The starting design is a 73-residue minibinder whose three helices lie against a largely helical flagellar protein from Halomonas. Its first two helices follow a long target helix, while the third rests across several helical stretches, covering hydrophobic side chains bordered by arginines.

Target: MSHHHQLQRHEPSSSAALLEAYEALLARSSRMLDAARAADWEALIGQETGYVVDVERLRRREAELPLDAAEASRKADLLERILAQDLEIRERLLERREALATLIGSSRQTLALSRAYGPQKAPEVITMDDRRAPKKAP

Starting design: MSEAQREAEERFAELAEQVSEKLLEFQANQTEETEAEIESLLDQMEQVLKDNGFDEMEDAIDHMEEYGFPLFQ

A model of the two together, with the target as the first chain:
């Protein structure tokens, strides 16, 4: 009967696991960006805990590993893509927050000024009319 | 977008319109009743935000700044 060679079991290399972790973060960031572009804030928030865990895992692994030139180039490409997506996600979150907070804050300020200077203060009109066509893009 | 999120956004917009109307009324005739109405409407607007994940949105913004952007240094 033939001899059975026991298969050597190789753990994935530490650098391969690190690059896989960067790819996983890119995939999560892409889902978060899709949600932000669709104004699906519930879906975006649902990804946030996993985002933090993924980043912390990467920081721990990065401190332990030298990468060769090809691996470093791949990592740099992944980081550039993640950064671009994360900047757009954050920009959309900030824009949403500002739009909603400004309505409440401006109204409270108008009320406070009206109480202090009533006859002299011109009313501030706040509108959420979004049916107007935007100005044509250049 | 979920139906709940859409309904929350519509409610927020309705409240904002009512606040605008009441602010003009208050400017023209400052009564305690009108002031209390405005404060109640603003409190309702804040509650709509809280019921629909806006504190979690603030947390997400903070976490992306704290955890994400330092990776890119």

All structures and outcomes here come from computed predictions of the interface, not from measurements. Target residues are identified as such, and all others belong to the binder.

## Candidate 1

Problem: What happens on mutating glutamate 58 to lysine and proline 70 to threonine, both in helix 3?

Solution: The modelled interface improves greatly, and this becomes the current lead. Lys58 still touches target Arg97, though the salt bridge is gone, and Thr70 settles against target Arg59, which proline only grazed. Phe54 gains a backbone hydrogen bond to target Arg97. Removing proline may relax the helix, but neither mutation is tested alone.

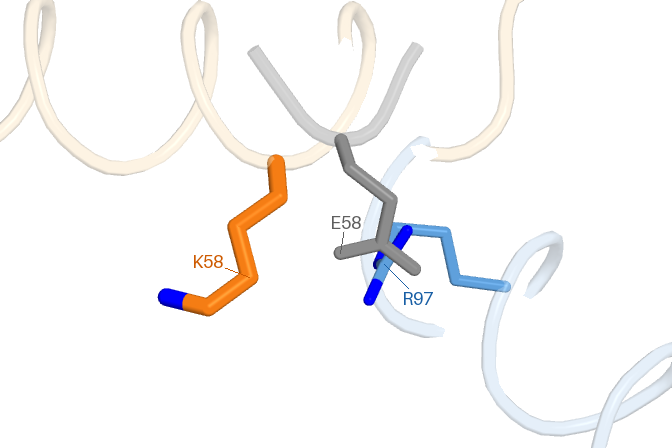
Glutamate 58 to lysine beside target Arg97, with the old side chain gray, the new one orange and the target blue. The close-ups each come from a single predicted structure, whose polar contacts are dashed; the description keeps to bonds found in a majority of the models.

## Candidate 2

Problem: How does the lead respond to glutamine 30 to glycine, in the loop after helix 1, and tyrosine 67 to leucine, in helix 3?

Solution: The pair is predicted to be tolerated, leaving the lead unchanged. Gly30 gives up a hydrogen bond to the backbone of target Ser114, and Leu67 keeps target Val55 but loses target Val52. New contacts from Met64 and Leu71 may compensate.

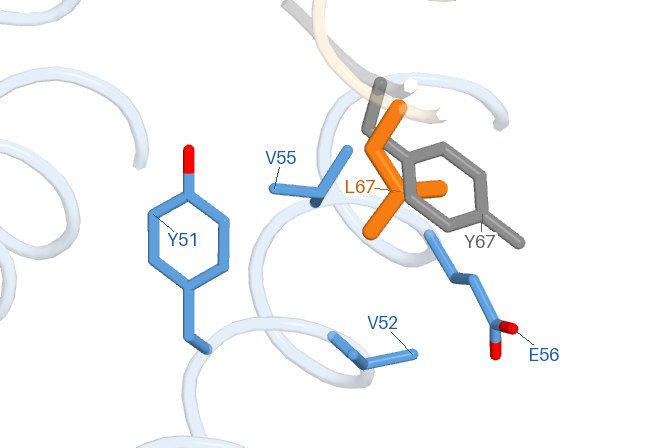
Tyrosine 67 to leucine near target Val52 and Val55.

## Candidate 3

Problem: What follows from glutamine 30 to histidine with phenylalanine 72 to lysine, at the end of helix 3?

Solution: Predicted affinity holds about level, and the lead stays. His30 preserves the backbone hydrogen bond and adds contacts that include target Pro119 and Gln120. Lys72 retains target Leu83 but loses target Leu79, so gain and loss may cancel.

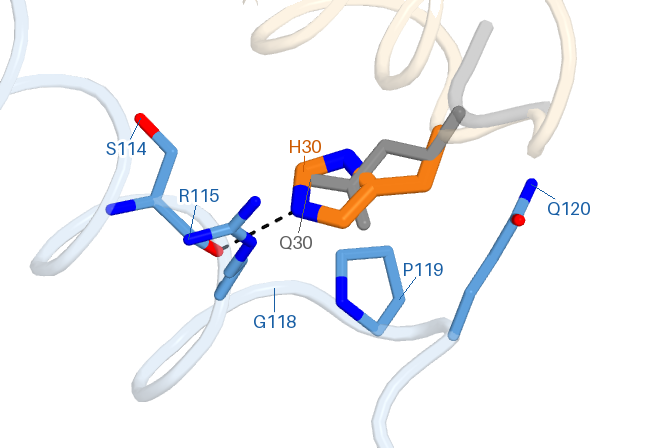
Glutamine 30 to histidine near target Ser114, Gly118, Pro119 and Gln120.

## Candidate 4

Problem: What comes of alanine 16 to glutamine in helix 1 and glutamate 46 to tyrosine in helix 2?

Solution: The change is computed to be neutral and is not kept. Gln16, like alanine, only brushes target Leu103. Tyr46 stays against target Ile104 but forfeits a salt bridge to target Arg108, perhaps affordable because Asp43 also pairs with that arginine.

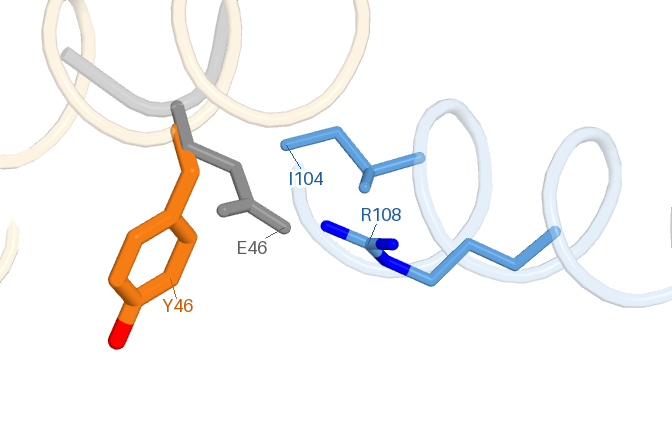
Glutamate 46 to tyrosine beside target Ile104 and Arg108.

## Candidate 5

Problem: How does helix 3 fare with phenylalanine 54 to glycine and phenylalanine 72 to valine?

Solution: Predicted affinity falls sharply, so the lead stands. Gly54 loses the packing against target Arg97 and Leu100, along with the backbone hydrogen bond, and Val72 no longer reaches target Leu79. Candidate 3 lost that last contact without net harm, which casts suspicion on glycine, a residue that buries little and tends to loosen helices.

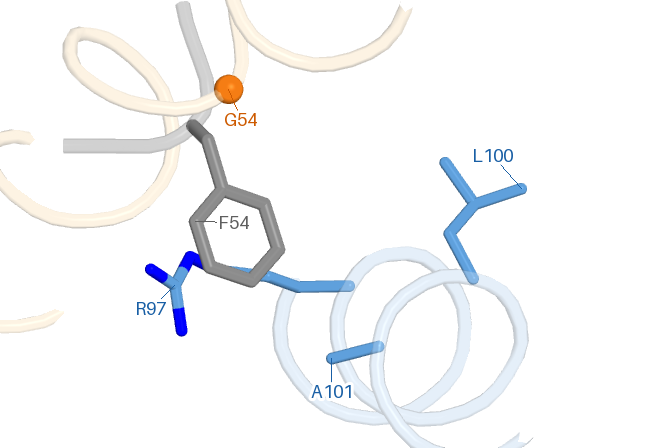
Phenylalanine 54 to glycine near target Arg97, Leu100 and Ala101.

## Candidate 6

Problem: What is the effect of phenylalanine 69 to tyrosine and phenylalanine 72 to leucine, both late in helix 3?

Solution: The pair is predicted to improve binding and joins Lys58 and Thr70 in the current lead. Tyr69 meets target Leu83, where Phe69 had no steady partner in the previous lead. Leu72 lies against target Leu79 and Glu80, leaving target Leu83. The binder shifts, bringing Leu49 onto target Arg97 and Ala101 while Gln5 loses its hydrogen bonds to the target backbone. The benefit may come from this overall reseating.

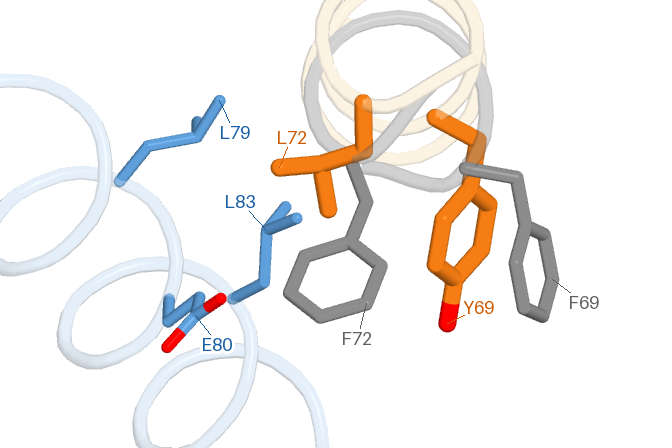
Phenylalanine 69 to tyrosine and phenylalanine 72 to leucine near target Leu79, Glu80 and Leu83, with the old binder laid onto the new pose.

## Candidate 7

Problem: What do phenylalanine 54 to leucine and glutamate 56 to phenylalanine do at the start of helix 3?

Solution: They are predicted to be very damaging and are dropped. In the lead, Phe54 nestles among target Trp41, Ile45, Leu93, Arg96 and Arg97. Leu54 touches target Leu100 instead, while Phe56 takes up target Leu44, Ile45 and Leu93. A ring two positions along apparently cannot stand in for the original.

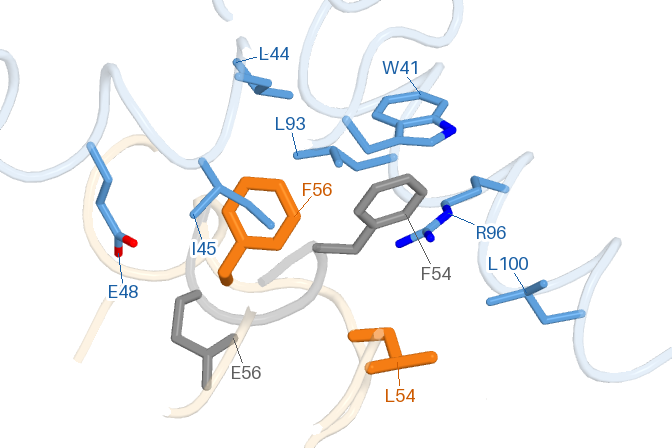
Phenylalanine 54 to leucine and glutamate 56 to phenylalanine among target Trp41, Ile45, Leu93 and Leu100.

## Candidate 8

Problem: What results from glutamate 9 to glutamine in helix 1 and aspartate 62 to glutamate in helix 3?

Solution: The modelled interface deteriorates, and the lead is retained. Position 9 remains peripheral, but Glu62 loses aspartate's salt bridge to target Arg90, and the binder shifts. With the charge conserved, side-chain length may be what matters here.

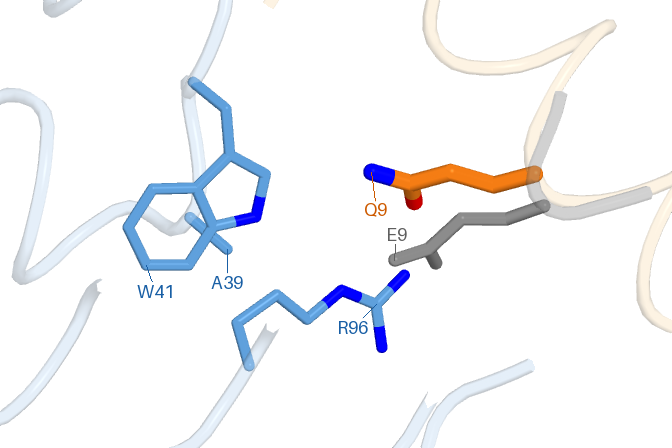
Glutamate 9 to glutamine near target Ala39, Trp41 and Arg96, with the old binder overlaid on the new pose.

## Candidate 9

Problem: How do serine 2 to histidine, near the amino terminus, and glutamate 35 to tyrosine, in helix 2, perform?

Solution: They are computed to be unfavorable and are set aside. His2 hydrogen bonds to target Asp40, and Tyr35 replaces a salt bridge to target Arg115 with a hydrogen bond. The binder moves, and Glu39 also loses its bridge to that arginine. Neutral contacts seem a poor exchange for two charge pairs.

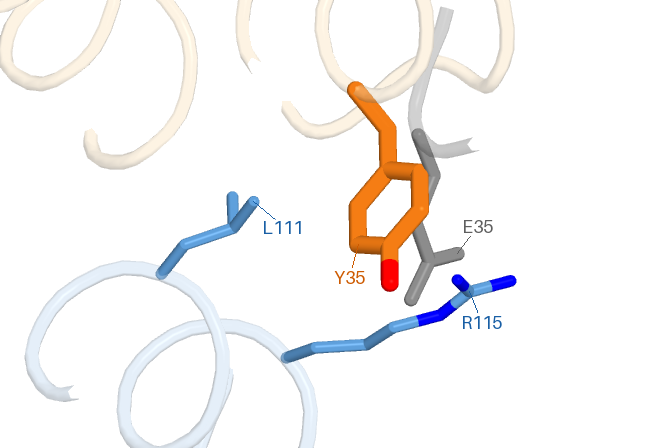
Glutamate 35 to tyrosine beside target Leu111 and Arg115.

## Candidate 10

Problem: What happens with phenylalanine 26 to asparagine in helix 1 and leucine 71 to histidine in helix 3?

Solution: The pair is predicted to impair binding, so the lead remains. Asn26 hydrogen bonds to target Ser114 but gives up the ring's cover of target Leu111 and Arg115. His71 trades target Glu62 and Leu79 for target Arg59 as the pose changes. Lost hydrophobic packing at either site could be responsible.

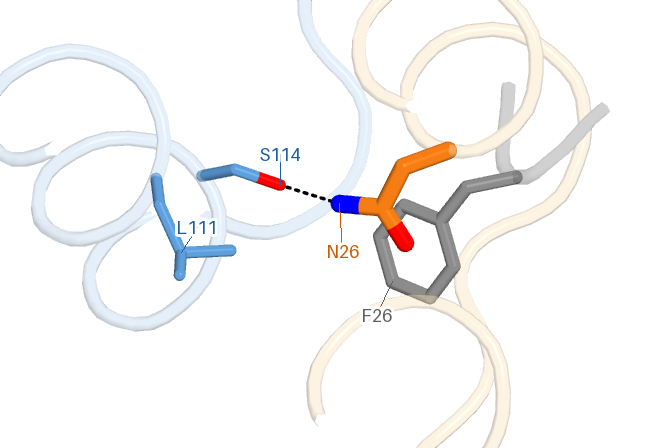
Phenylalanine 26 to asparagine near target Leu111 and Ser114, with the old binder overlaid on the new pose.

## Candidate 11

Problem: What about glutamine 30 to proline in the loop, with leucine 42 to isoleucine in helix 2?

Solution: Predicted affinity falls, and neither is kept. Pro30 loses the hydrogen bond to target Ser114, while Ile42 still touches target Ser107 and Arg108 in a shifted pose. Glycine shed the same bond without net cost, so proline's rigidity or isoleucine's branching is a likelier cause.

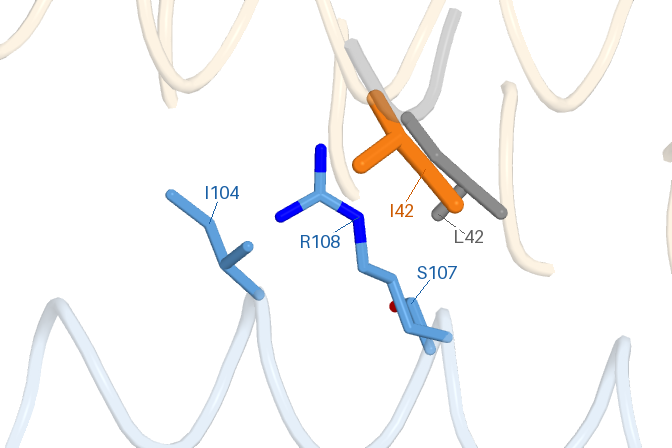
Leucine 42 to isoleucine near target Ile104, Ser107 and Arg108, with the old binder overlaid on the new pose.

## Candidate 12

Problem: How does the lead take glutamate 39 to tyrosine in helix 2 and aspartate 55 to tryptophan in helix 3?

Solution: The combination is computed to be unfavorable and is discarded. Tyr39 hydrogen bonds to target Arg115 and Trp55 leans on target Arg97, each in place of a salt bridge. These arginines appear better served by acids than by rings.

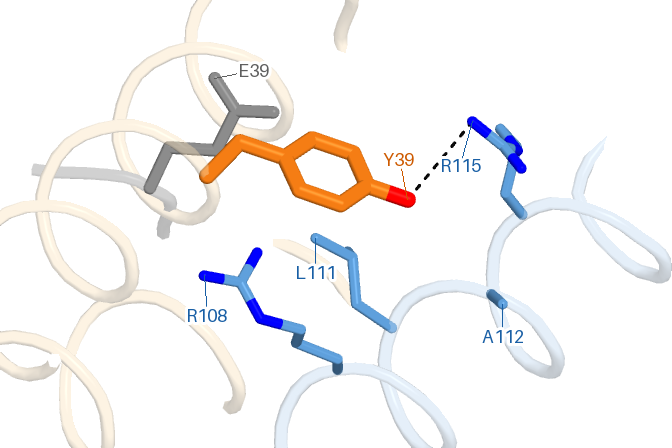
Glutamate 39 to tyrosine near target Leu111 and Arg115.

## Candidate 13

Problem: What follows from arginine 6 to asparagine in helix 1 and glutamine 30 to threonine in the loop?

Solution: Together they are predicted to be tolerated, without displacing the lead. Asn6 maintains contact with target Glu42. Thr30 only skims target Ser114, again suggesting that the loop's hydrogen bond is dispensable.

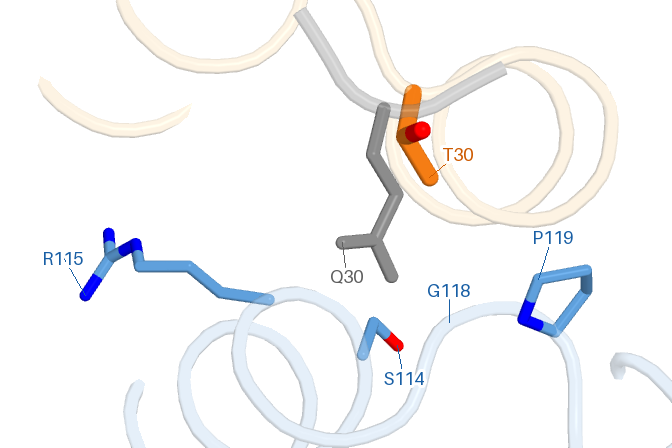
Glutamine 30 to threonine near target Ser114 and Gly118.

## Candidate 14

Problem: What is the effect of valine 19 to serine in helix 1 and leucine 42 to arginine in helix 2?

Solution: The modelled interface deteriorates severely, and the lead stays. Position 19 hardly reaches target Ser107 in either form. Arg42 places a positive charge beside target Arg108, which loses its salt bridge with Asp43 as the binder shifts. Repulsion is a plausible cause, though serine may also weaken helix 1.

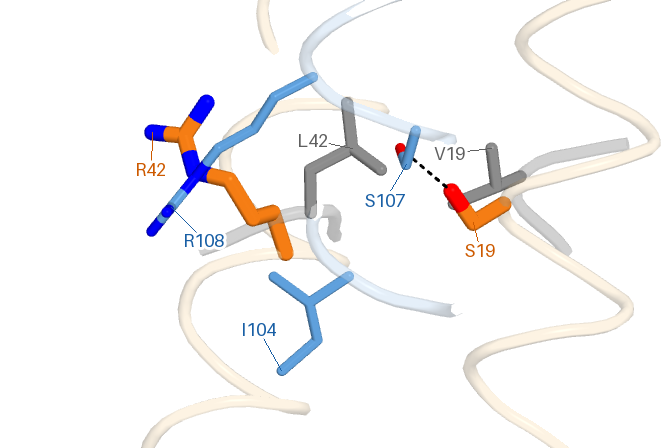
Valine 19 to serine and leucine 42 to arginine near target Ser107 and Arg108, with the old binder overlaid on the new pose.

## Candidate 15

Problem: What comes of glycine 53 to valine, in the loop before helix 3, with tyrosine 67 to isoleucine?

Solution: The pair is predicted to impair binding greatly and is not adopted. Val53 presses on target Ile45, which Phe54 ceases to touch. Ile67 loses tyrosine's contacts with target Leu58 and Arg59, and Glu56 ends up near the like-charged target Glu48. Crowding, lost packing and repulsion may all contribute.

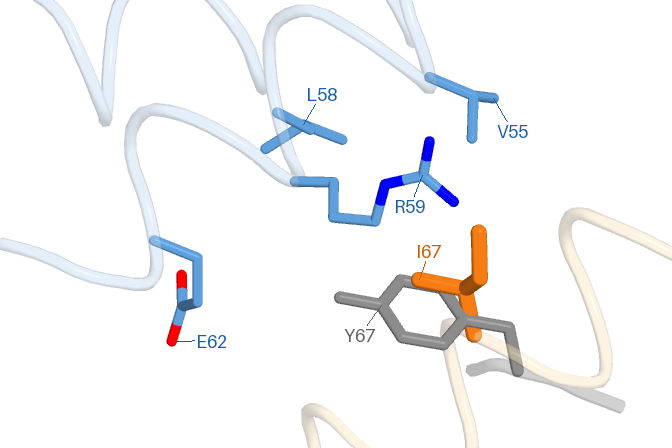
Tyrosine 67 to isoleucine near target Val55, Leu58 and Arg59.

## Candidate 16

Problem: How do phenylalanine 26 to leucine in helix 1 and glutamate 65 to isoleucine in helix 3 fare?

Solution: Predicted affinity falls steeply, leaving the lead in place. Leu26 scarcely reaches target Leu111 and Ser114, and Gln27 loses its hydrogen bond to the latter. Ile65 contacts target Asp86, Leu87 and Arg90 but cannot form glutamate's salt bridge. The added packing seems too little to offset these losses.

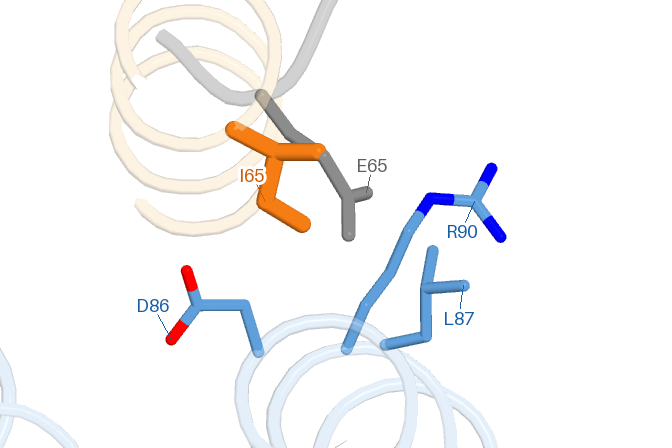
Glutamate 65 to isoleucine near target Asp86, Leu87 and Arg90, with the old binder overlaid on the new pose.

## Candidate 17

Problem: What do alanine 16 to arginine in helix 1 and leucine 72 to histidine in helix 3 bring?

Solution: The modelled interface is about as good as before, and the lead is unchanged. Arg16 reaches target Leu103. His72 keeps target Leu79 but not target Glu80, and Tyr69 leaves target Leu83. These small exchanges may balance.

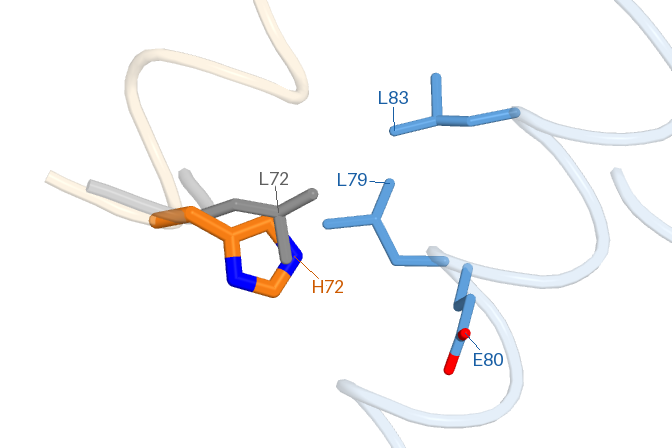
Leucine 72 to histidine near target Leu79, Glu80 and Leu83.

## Candidate 18

Problem: What happens in helix 3 with aspartate 62 to valine and tyrosine 67 to leucine?

Solution: The mutations are predicted to be damaging and are dropped. Val62 loses the salt bridge to target Arg90, and in a shifted pose Leu67 sits on target Tyr51, Val52 and Val55 instead of target Leu58 and Arg59. Leu67 was tolerated in candidate 2, which points toward the lost bridge, although that lead sat differently.

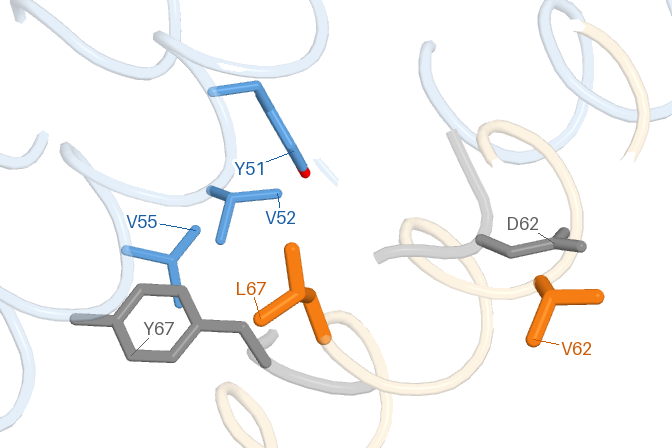
Aspartate 62 to valine and tyrosine 67 to leucine, with target Tyr51, Val52 and Val55 and the old binder overlaid on the new pose.

## The resulting design

Candidate 6 is the best overall, with a confidently modelled interface and predicted binding far better than at the start. It carries glutamate 58 to lysine, phenylalanine 69 to tyrosine, proline 70 to threonine and phenylalanine 72 to leucine.

Final design: MSEAQREAEERFAELAEQVSEKLLEFQANQTEETEAEIESLLDQMEQVLKDNGFDEMKDAIDHMEEYGYTLLQ

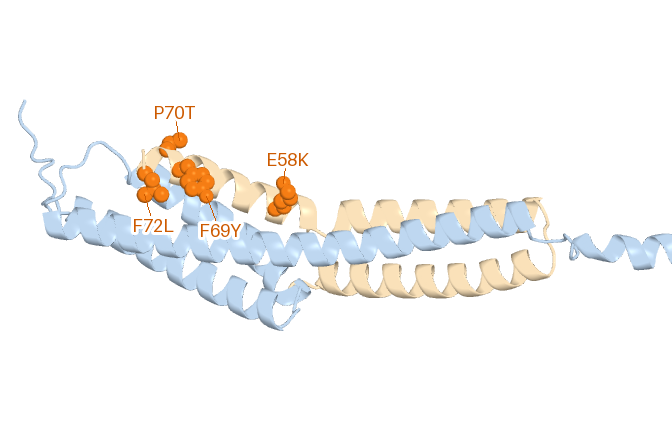
The final complex, with the target pale blue, the binder pale orange and the mutated side chains as orange spheres.

## What the target wants

Because the mutations come in pairs, preferences at single positions are inferences. The predictions favor aromatic rings at Phe54, between target Trp41, Ile45 and Leu93, and at Phe26, over target Leu111. Met57, Ile61 and Met64 continue the hydrophobic face of helix 3, and its end does best with Tyr69, Thr70 and Leu72.

They also favor acids facing the target's arginines: Glu35 and Glu39 for target Arg115, Asp43 for target Arg108, Asp55 for target Arg97, and Asp62 and Glu65 for target Arg90. The bridges from positions 46 and 58 appear expendable, and positions 6, 16 and 30 accept some variety.

The predictions argue against shrinking the rings at 26 and 54, placing a positive charge at 42, or trading the favored acids for bulk. More tentatively, they disfavor proline at 30 and valine at 53 in the loops.